Biochemist: The target is a methyltransferase from a viral metagenome, possibly just one domain of it.

Target sequence: MPSIDLAFLLTLKDDITQYHCFIETGTYNGDTTFSIEPYFNTVYTIEFSEKYYRNTKNRYNGNKIQFILGDSSIVFNTLLPTLTDRCIFFLDGHWSCGDTGRSEKDCPLVEEITHINNLFRNDAIIIIDDYRVFGTDTWQNINKEHLLSILEKRITNMYHLDSECAKDDRLIIHIKKISE

Starting minibinder sequence: MIVTLSREEAERMARELRKIVREGKVGEQWAPTLRRFADKFETEPIVEIKAEEAEGLRRIIRSAQ

The two are predicted to dock like this:
């Protein structure tokens, strides 16, 4: 079951049809990836697990989705500077393959947001799923105010939407392009 | 969740969606989707649609004005 579908995309912004690129962290089985693919010119989906990466990539027969194996906090360094379109970021890749709920690494969300703020130059909509887990277990040091402070000079809107699992479980942040 | 559009609204929205596609006001990747909604609105005797989709389509129509 996809986390994001057409109905959700249509809630985000009046000019949502001008967002041509979708970036997803956490491909998993590709349910969301394949669901949103028709509405974008290009989709990047980043998966840490080689097994999920390989299995999901092998099921795709199109040419819009770029499957990337790696740690999204590292991949963003090389990917984001190359992107020129308005993008939607779906940041949902905090679960490792096998989903142990614990990791010795810091949660990548702060790094992902920092990279978006510093390296991605155009307008964006950032969708952060599983807001209900902020401050718990592996997200012990993650809070909304910290993320917003990183994006402070770019934020144009911020609100919550329901997920299929819980009320107000998605944090939505709109950011403007870097002024030059 | 699910709302029903009046025939009047469904017909009006279908005309506007086709106009948007014809005039190139959305990226080409969106044209099939907007045509499917226009087809649905024109052909189904009772138009049931997710509330979020209905409102989103109204916003697309307004922003294209």
């Amino acid at each position: 079951m996809p986390s994001i579908d057409l109905a959700f995309l249509l809630t985000l912004k009046d000019d949502i049809t001008q967002y041509h690129c979708f970036i997803e962290t956490g491909t998993y089985n590709g349910d969301t990836t394949f669901s949103i693919e028709p509405y974008f010119n290009t989709v990047y989906t980043i998966e840490f697990s080689e097994k999920y990466y390989r299995n999901t990539k092998n099921r795709y027969n199109g040419n819009k989705i770029q499957f990337i194996l790696g740690d999204s906090s590292i991949v963003f360094n090389t990917l984001l500077p190359t992107l020129t379109d308005r993008c939607i970021f779906f940041l949902d890749g905090h679960w490792s393959c096998g989903d142990t709920g614990r990791s010795e690494k810091d949660c990548p969300l702060v790094e992902e947001i920092t990279h978006i703020n510093n390296l991605f130059r155009n307008d964006a909509i950032i969708i952060i799923d599983d807001y209900r887990v902020f401050g718990t277990d592996t997200w012990q040091n993650i809070n909304k105010e910290h993320l917003l402070s990183i994006l402070e000079k770019r934020i144009t809107n911020m609100y919550h939407l329901d997920s299929e699992c819980a009320k107000d479980d998605r944090l939505i942040i709109h950011i403007k392009k870097i002024s030059e | 969740m699910i709302v029903t559009l009046s025939r009047e609204e469904a017909e009006r929205m279908a005309r506007e969606l086709r106009k948007i596609v014809r005039e190139g006001k959305v990226g080409e990747q969106w044209a099939p989707t907007l045509r499917r909604f226009a087809d649905k609105f024109e052909t189904e005797p009772i138009v049931e649609i997710k509330a979020e989709e209905a409102e989103g389509l109204r916003r697309i129509i307004r922003s294209a004005q």

Structural biologist: Every structure and binding outcome here is a computational prediction, not a measurement.

Biochemist: Evaluate K50D with S63N in the binder: better, worse or equivalent?

Structural biologist: Predicted to be far better. In strand 2, Asp50 gives up Lys50's salt bridge to the target's Asp5. In helix 3, Ser63 only grazed the target's Asp14, whereas Asn63 lies against Asp15 and hydrogen-bonds to it. The binder's Gln29 also gains a hydrogen bond to the target's Asn41, though its Arg59 loses a salt bridge to Asp14. An amide suits an acidic neighbour, but neither mutation can be credited alone. This pair becomes the template, the design we build on.

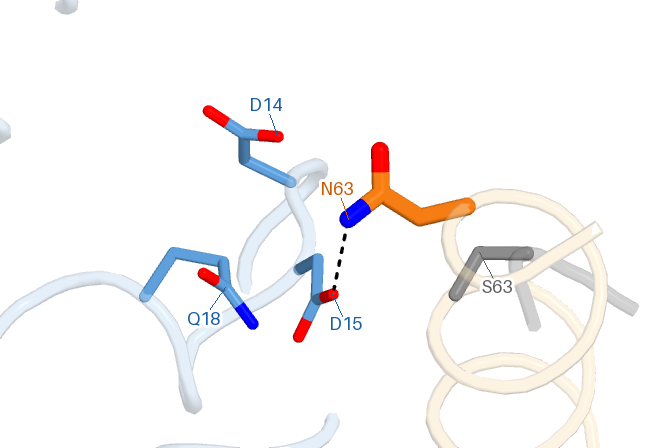
S63N near the target's Asp14, Asp15 and Gln18, with the old side chain gray, the new one orange and target residues blue. Dashes in these pictures mark polar contacts in a single prediction; the discussion ignores those that don't recur across predictions.

Biochemist: Tell me whether R59E affects binding.

Structural biologist: It seems to: predicted binding weakens greatly. Arg59, in helix 3, donates hydrogen bonds to the backbone of the target's Leu10 and Leu12 and rests along Lys13 and Asp14. Glutamate cannot donate those bonds and brings a negative charge close to Asp14. Both probably hurt, and Arg59 stays.

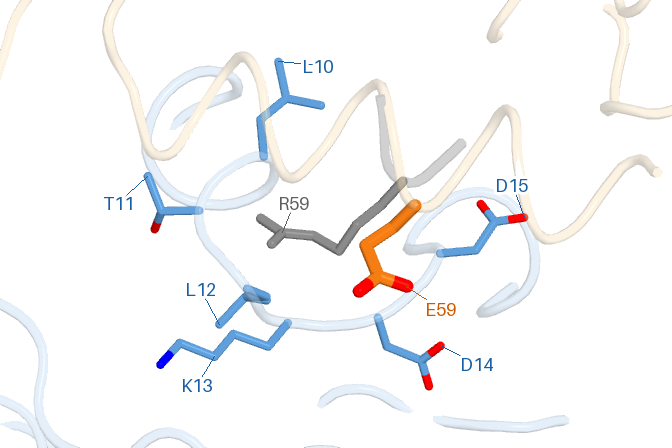
R59E beside the target's stretch from Leu10 to Asp15.

Biochemist: Would W30L be worth keeping?

Structural biologist: No, modelled binding falls steeply. Trp30, in helix 2, nestles against the target's Leu6, Ile16, Thr17 and Tyr39 and hydrogen-bonds to the Tyr39 backbone. The leucine variant has no reliable docking position. Leucine is smaller and has no side-chain donor, so I infer that hydrophobicity alone is insufficient here.

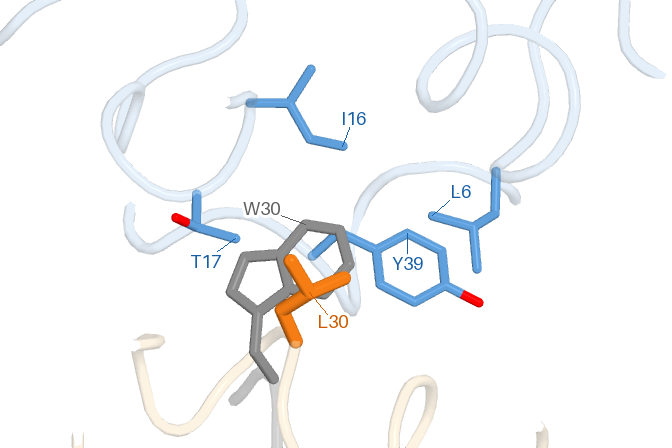
W30L with the target's Leu6, Ile16, Thr17 and Tyr39.

Biochemist: Is the I60F variant worse than the template?

Structural biologist: Yes, far worse in the prediction. Ile60, in helix 3, sits against the target's Asp15 and Thr17. With phenylalanine, the binder's placement becomes uncertain, so there are no new contacts to interpret. The rigid ring may fit poorly in a space that suits a branched side chain.

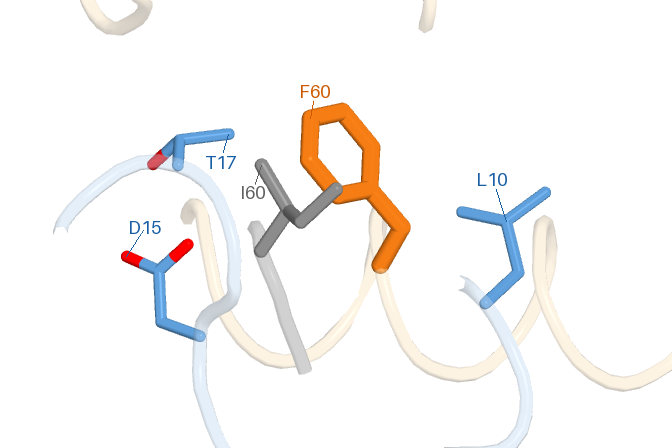
I60F near the target's Leu10, Asp15 and Thr17.

Biochemist: How do you rate T33M together with R59A?

Structural biologist: As a much worse binder, computationally. Thr33, in helix 2, brushes the target's Leu6 and Tyr39, and methionine settles against Leu6. Ala59 loses arginine's backbone hydrogen bonds and only skims Asp14 and Asp15. The binder's Trp30 also loses its bond to Tyr39, and Gln29 trades Asn41 for the Tyr39 backbone. Losing arginine is a plausible cause, given R59E, but methionine may share the blame.

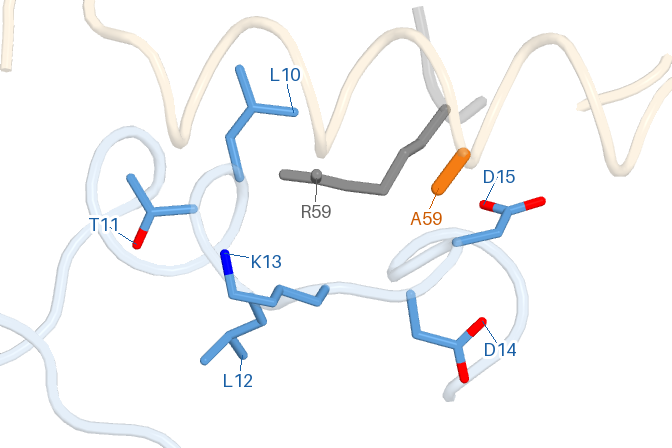
R59A alongside target residues Leu10 through Asp15.

Biochemist: Does N63Y make a difference?

Structural biologist: Yes, binding is expected to weaken. Tyrosine touches the target's Asp14 and Asp15 but lacks asparagine's hydrogen bond to Asp15, and the binder's Gln29 loses its bond to Asn41. This acidic loop seems to prefer a compact polar partner to a broad ring.

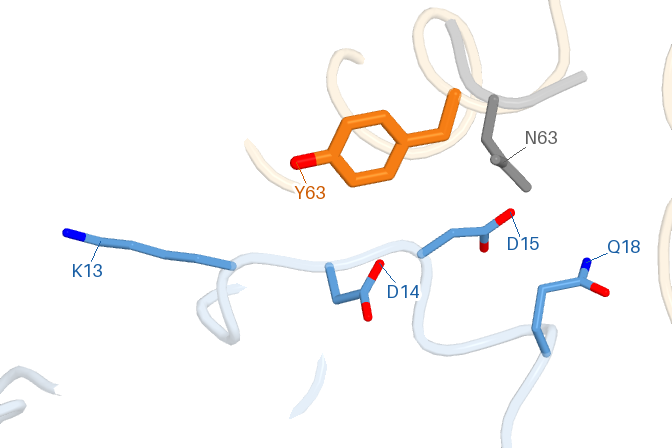
N63Y with the target's Lys13, Asp14, Asp15 and Gln18.

Biochemist: If Q29G were adopted, would it earn its place?

Structural biologist: No, predicted binding declines sharply. Gln29, in helix 2, leans on the target's Tyr39 and hydrogen-bonds to Asn41. Glycine still bonds to Asn41 through its backbone, and the binder's Gly27 and Trp30 gain backbone bonds to Thr17 and Tyr39. These apparently don't compensate for the missing side chain, and glycine may also loosen the helix.

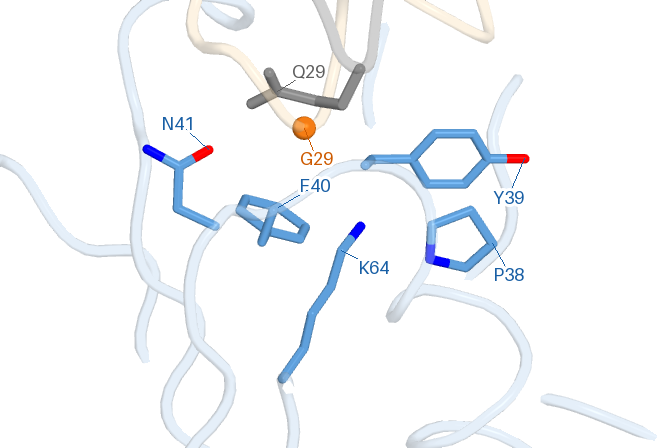
Q29G near the target's Pro38, Tyr39, Phe40, Asn41 and Lys64.

Biochemist: Does W30F with E52A bind less well than the template?

Structural biologist: Yes, it is predicted to be worse. Phe30 touches the same target residues as tryptophan, but has no ring NH to offer the Tyr39 backbone. In helix 3, Ala52 keeps Glu52's contact with the target's Thr11. The binder's Gln29 and Arg59 also lose their bonds to Asn41 and Leu10, respectively. I suspect the lost hydrogen bonds, though this pair doesn't separate the mutations.

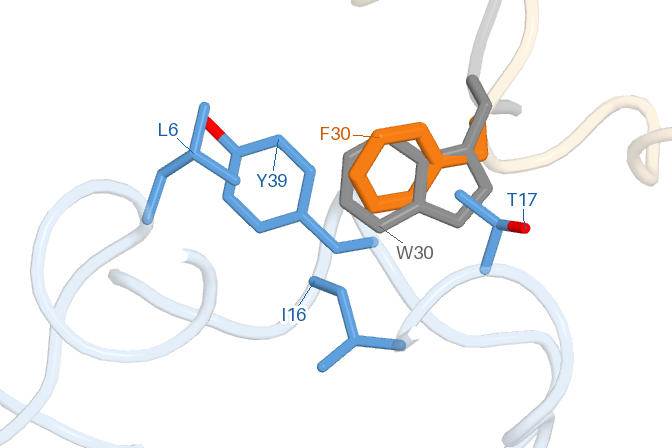
W30F among the target's Leu6, Ile16, Thr17 and Tyr39.

Biochemist: Evaluate I60V plus N63E: better, worse or about the same?

Structural biologist: Far worse, by prediction. The shorter Val60 still reaches the target's Thr17 but no longer Asp15. Glu63 lies against Asp15 without asparagine's hydrogen bond, placing acid beside acid. The binder's Gln29 again swaps Asn41 for the Tyr39 backbone. Thinner packing, charge repulsion or both could be responsible.

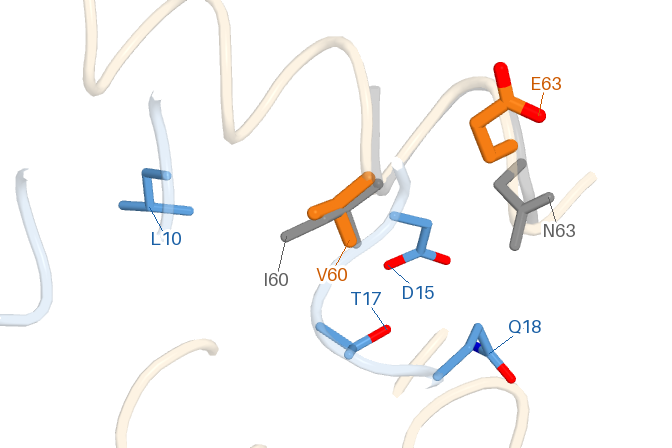
I60V and N63E with the target's Leu10, Asp15, Thr17 and Gln18.

Biochemist: Tell me whether E52L with E53A changes binding.

Structural biologist: It appears to: modelled binding drops heavily. In the template, these helix 3 glutamates rest on a target helix, Glu52 against Thr11 and Glu53 against Ala7 and Leu10. The variant finds no convincing pose. Glutamate's methylene groups can cover nonpolar surface while its charged tip stays in water, and these replacements may spoil that arrangement. I can't say which matters more.

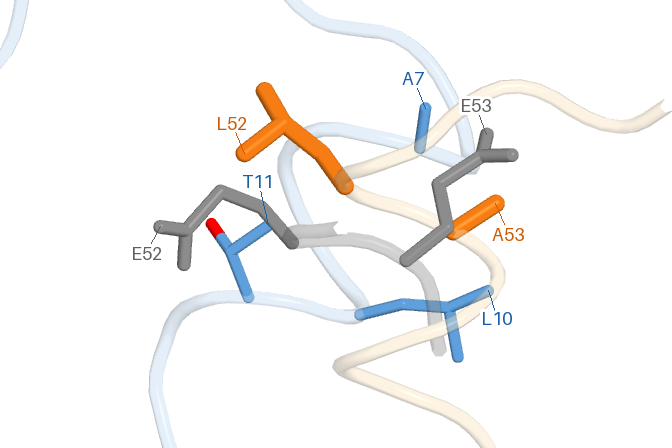
E52L and E53A opposite the target's Ala7, Leu10 and Thr11.

Biochemist: Would F37L be worth adopting?

Structural biologist: Yes, predicted binding improves. Phe37, in helix 2, touches the target's Leu10, while Leu37 makes no lasting target contact. Instead, the binder's Leu57 now meets Leu10, and its Lys25 loses a backbone hydrogen bond to Gln18. The smaller side chain may let helix 3 settle against the target, though the contacts don't fully explain the gain. F37L joins the template.

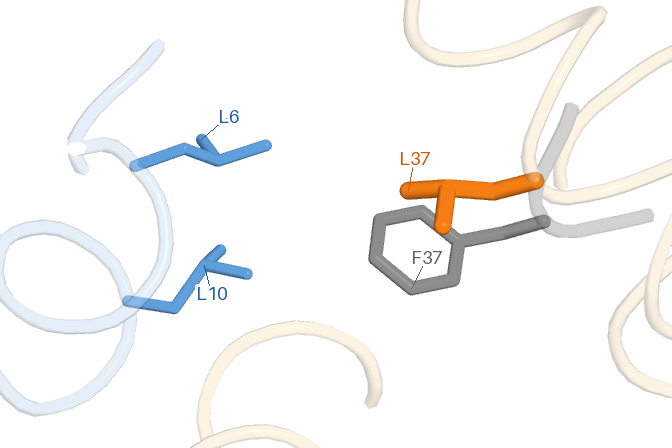
F37L near the target's Leu6 and Leu10.

Biochemist: Is G27P with W30F worse than this new template?

Structural biologist: Yes, it is expected to bind less well. The binder's loop residue Gly27 has no stable target contact. Proline there reaches the target's Thr17, but neighbouring Val26 lets go of it. Phe30 loses the Tyr39 hydrogen bond and the contact with Leu6, which the binder's Thr33 picks up. Proline thus seems to exchange one contact for another while tryptophan's bond goes unreplaced.

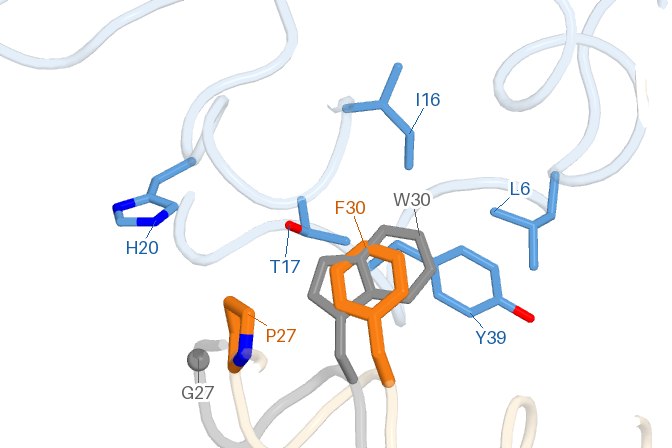
G27P and W30F with the target's Leu6, Ile16, Thr17, His20 and Tyr39.

Biochemist: What's your verdict on W30F combined with L37F?

Structural biologist: A far worse binder in the prediction. The restored Phe37 touches the target's Leu10 again, while the binder's Glu53 and Leu57 both lose it, which fits the idea that the ring keeps helix 3 away. Phe30 again lacks Leu6 and the Tyr39 hydrogen bond, and the binder's Thr33 shifts from Tyr39 to Leu6. Either mutation could contribute.

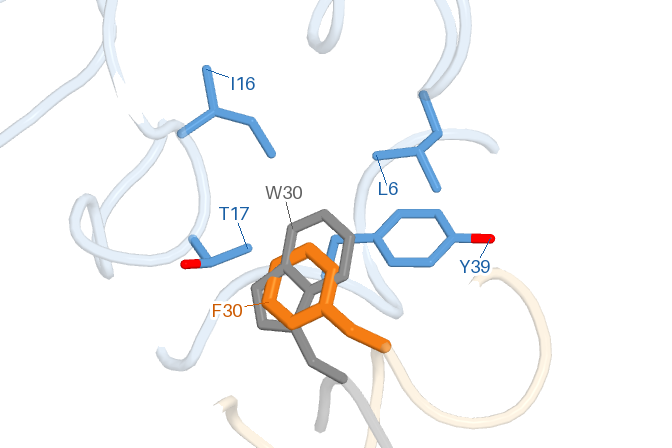
W30F facing the target's Leu6, Ile16, Thr17 and Tyr39.

Biochemist: Do G27P and T33A together affect binding?

Structural biologist: They seem to: computed binding weakens greatly, and no trustworthy pose emerges. Alanine shortens the side chain that Thr33 lays against the target's Tyr39, while proline restricts a loop where glycine allowed flexibility. Neither is tested alone, so the cause remains open.

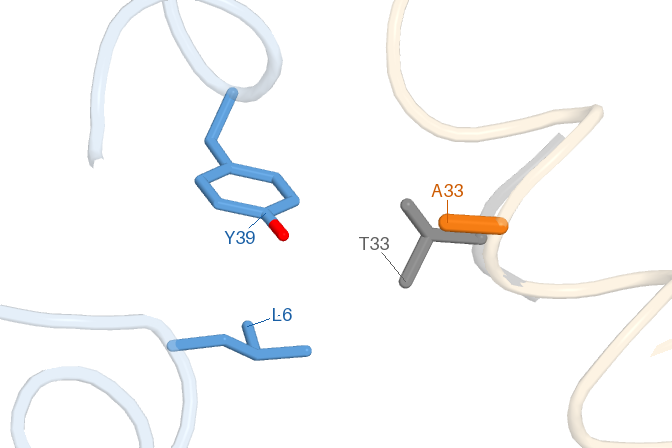
T33A near the target's Leu6 and Tyr39, with the variant overlaid on the earlier design's pose.

Biochemist: Would W30F by itself be worth keeping?

Structural biologist: No, predicted binding declines steeply. Phenylalanine retains the target's Ile16, Thr17 and Tyr39 but loses Leu6 and the backbone hydrogen bond. This isolates the mutation as harmful. With E52A it kept Leu6 and still fared worse, so the missing bond is the more consistent explanation. The contacts don't explain why the losses with E52A or G27P were milder.

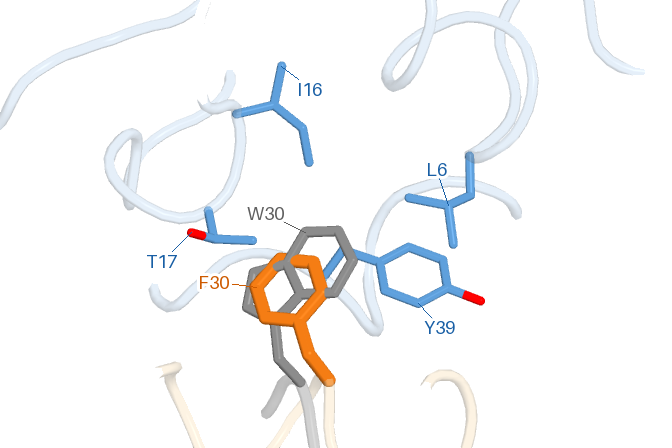
W30F against the target's Leu6, Ile16, Thr17 and Tyr39.

Biochemist: Is W30F with R36Q worse than the template?

Structural biologist: Yes, it is modelled as far worse, without a dependable pose. Arg36, in helix 2, has no persistent target contact in the template. Replacing Trp30 could account for the drop by itself, so this says little about glutamine at 36.

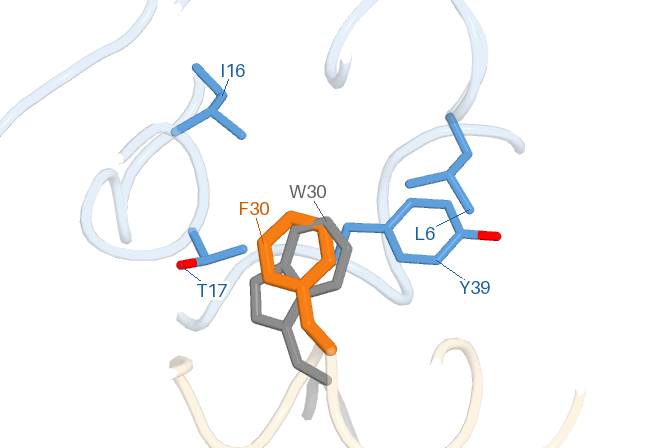
W30F and the surrounding target residues Leu6, Ile16, Thr17 and Tyr39.

Biochemist: Which design comes out best overall?

Structural biologist: The one carrying F37L, K50D and S63N. It is predicted to bind far better than the start, with a confidently modelled interface.

Final sequence: MIVTLSREEAERMARELRKIVREGKVGEQWAPTLRRLADKFETEPIVEIDAEEAEGLRRIIRNAQ

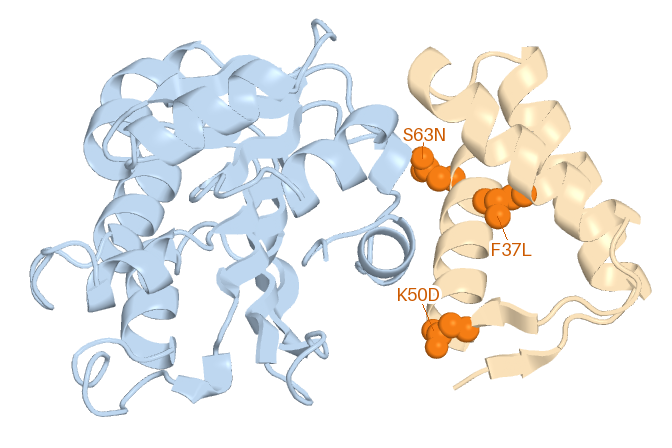
The whole final complex, with the target pale blue, the binder pale orange and side chains that differ from the start as orange spheres.

Biochemist: So what does this target want from a binder?

Structural biologist: On helix 2, the predictions favor tryptophan at 30, which covers the target's Leu6, Ile16, Thr17 and Tyr39 while bonding to the Tyr39 backbone. Beside it, Gln29 spans the target's Pro38 to Phe40 and bonds to Asn41, and Thr33 rests on Tyr39. Leucine is preferred to phenylalanine at 37, perhaps because it lets the binder's Leu57 reach Leu10.

On helix 3, they favor arginine at 59, bonding to the backbone of the target's Leu12, and isoleucine at 60, which joins the binder's Val26 against Thr17. A neutral amide suits 63, next to the target's Asp15, although its hydrogen bond is absent from the final model. Glu52 and Glu53 are best kept against the target's Ala7, Leu10 and Thr11, on evidence from paired mutations only. The Lys50 salt bridge appears dispensable.

The predictions argue against smaller side chains lacking a donor at 30, glycine at 29, aromatic rings at 60 or 63, and negative charge facing the target's Asp14 and Asp15.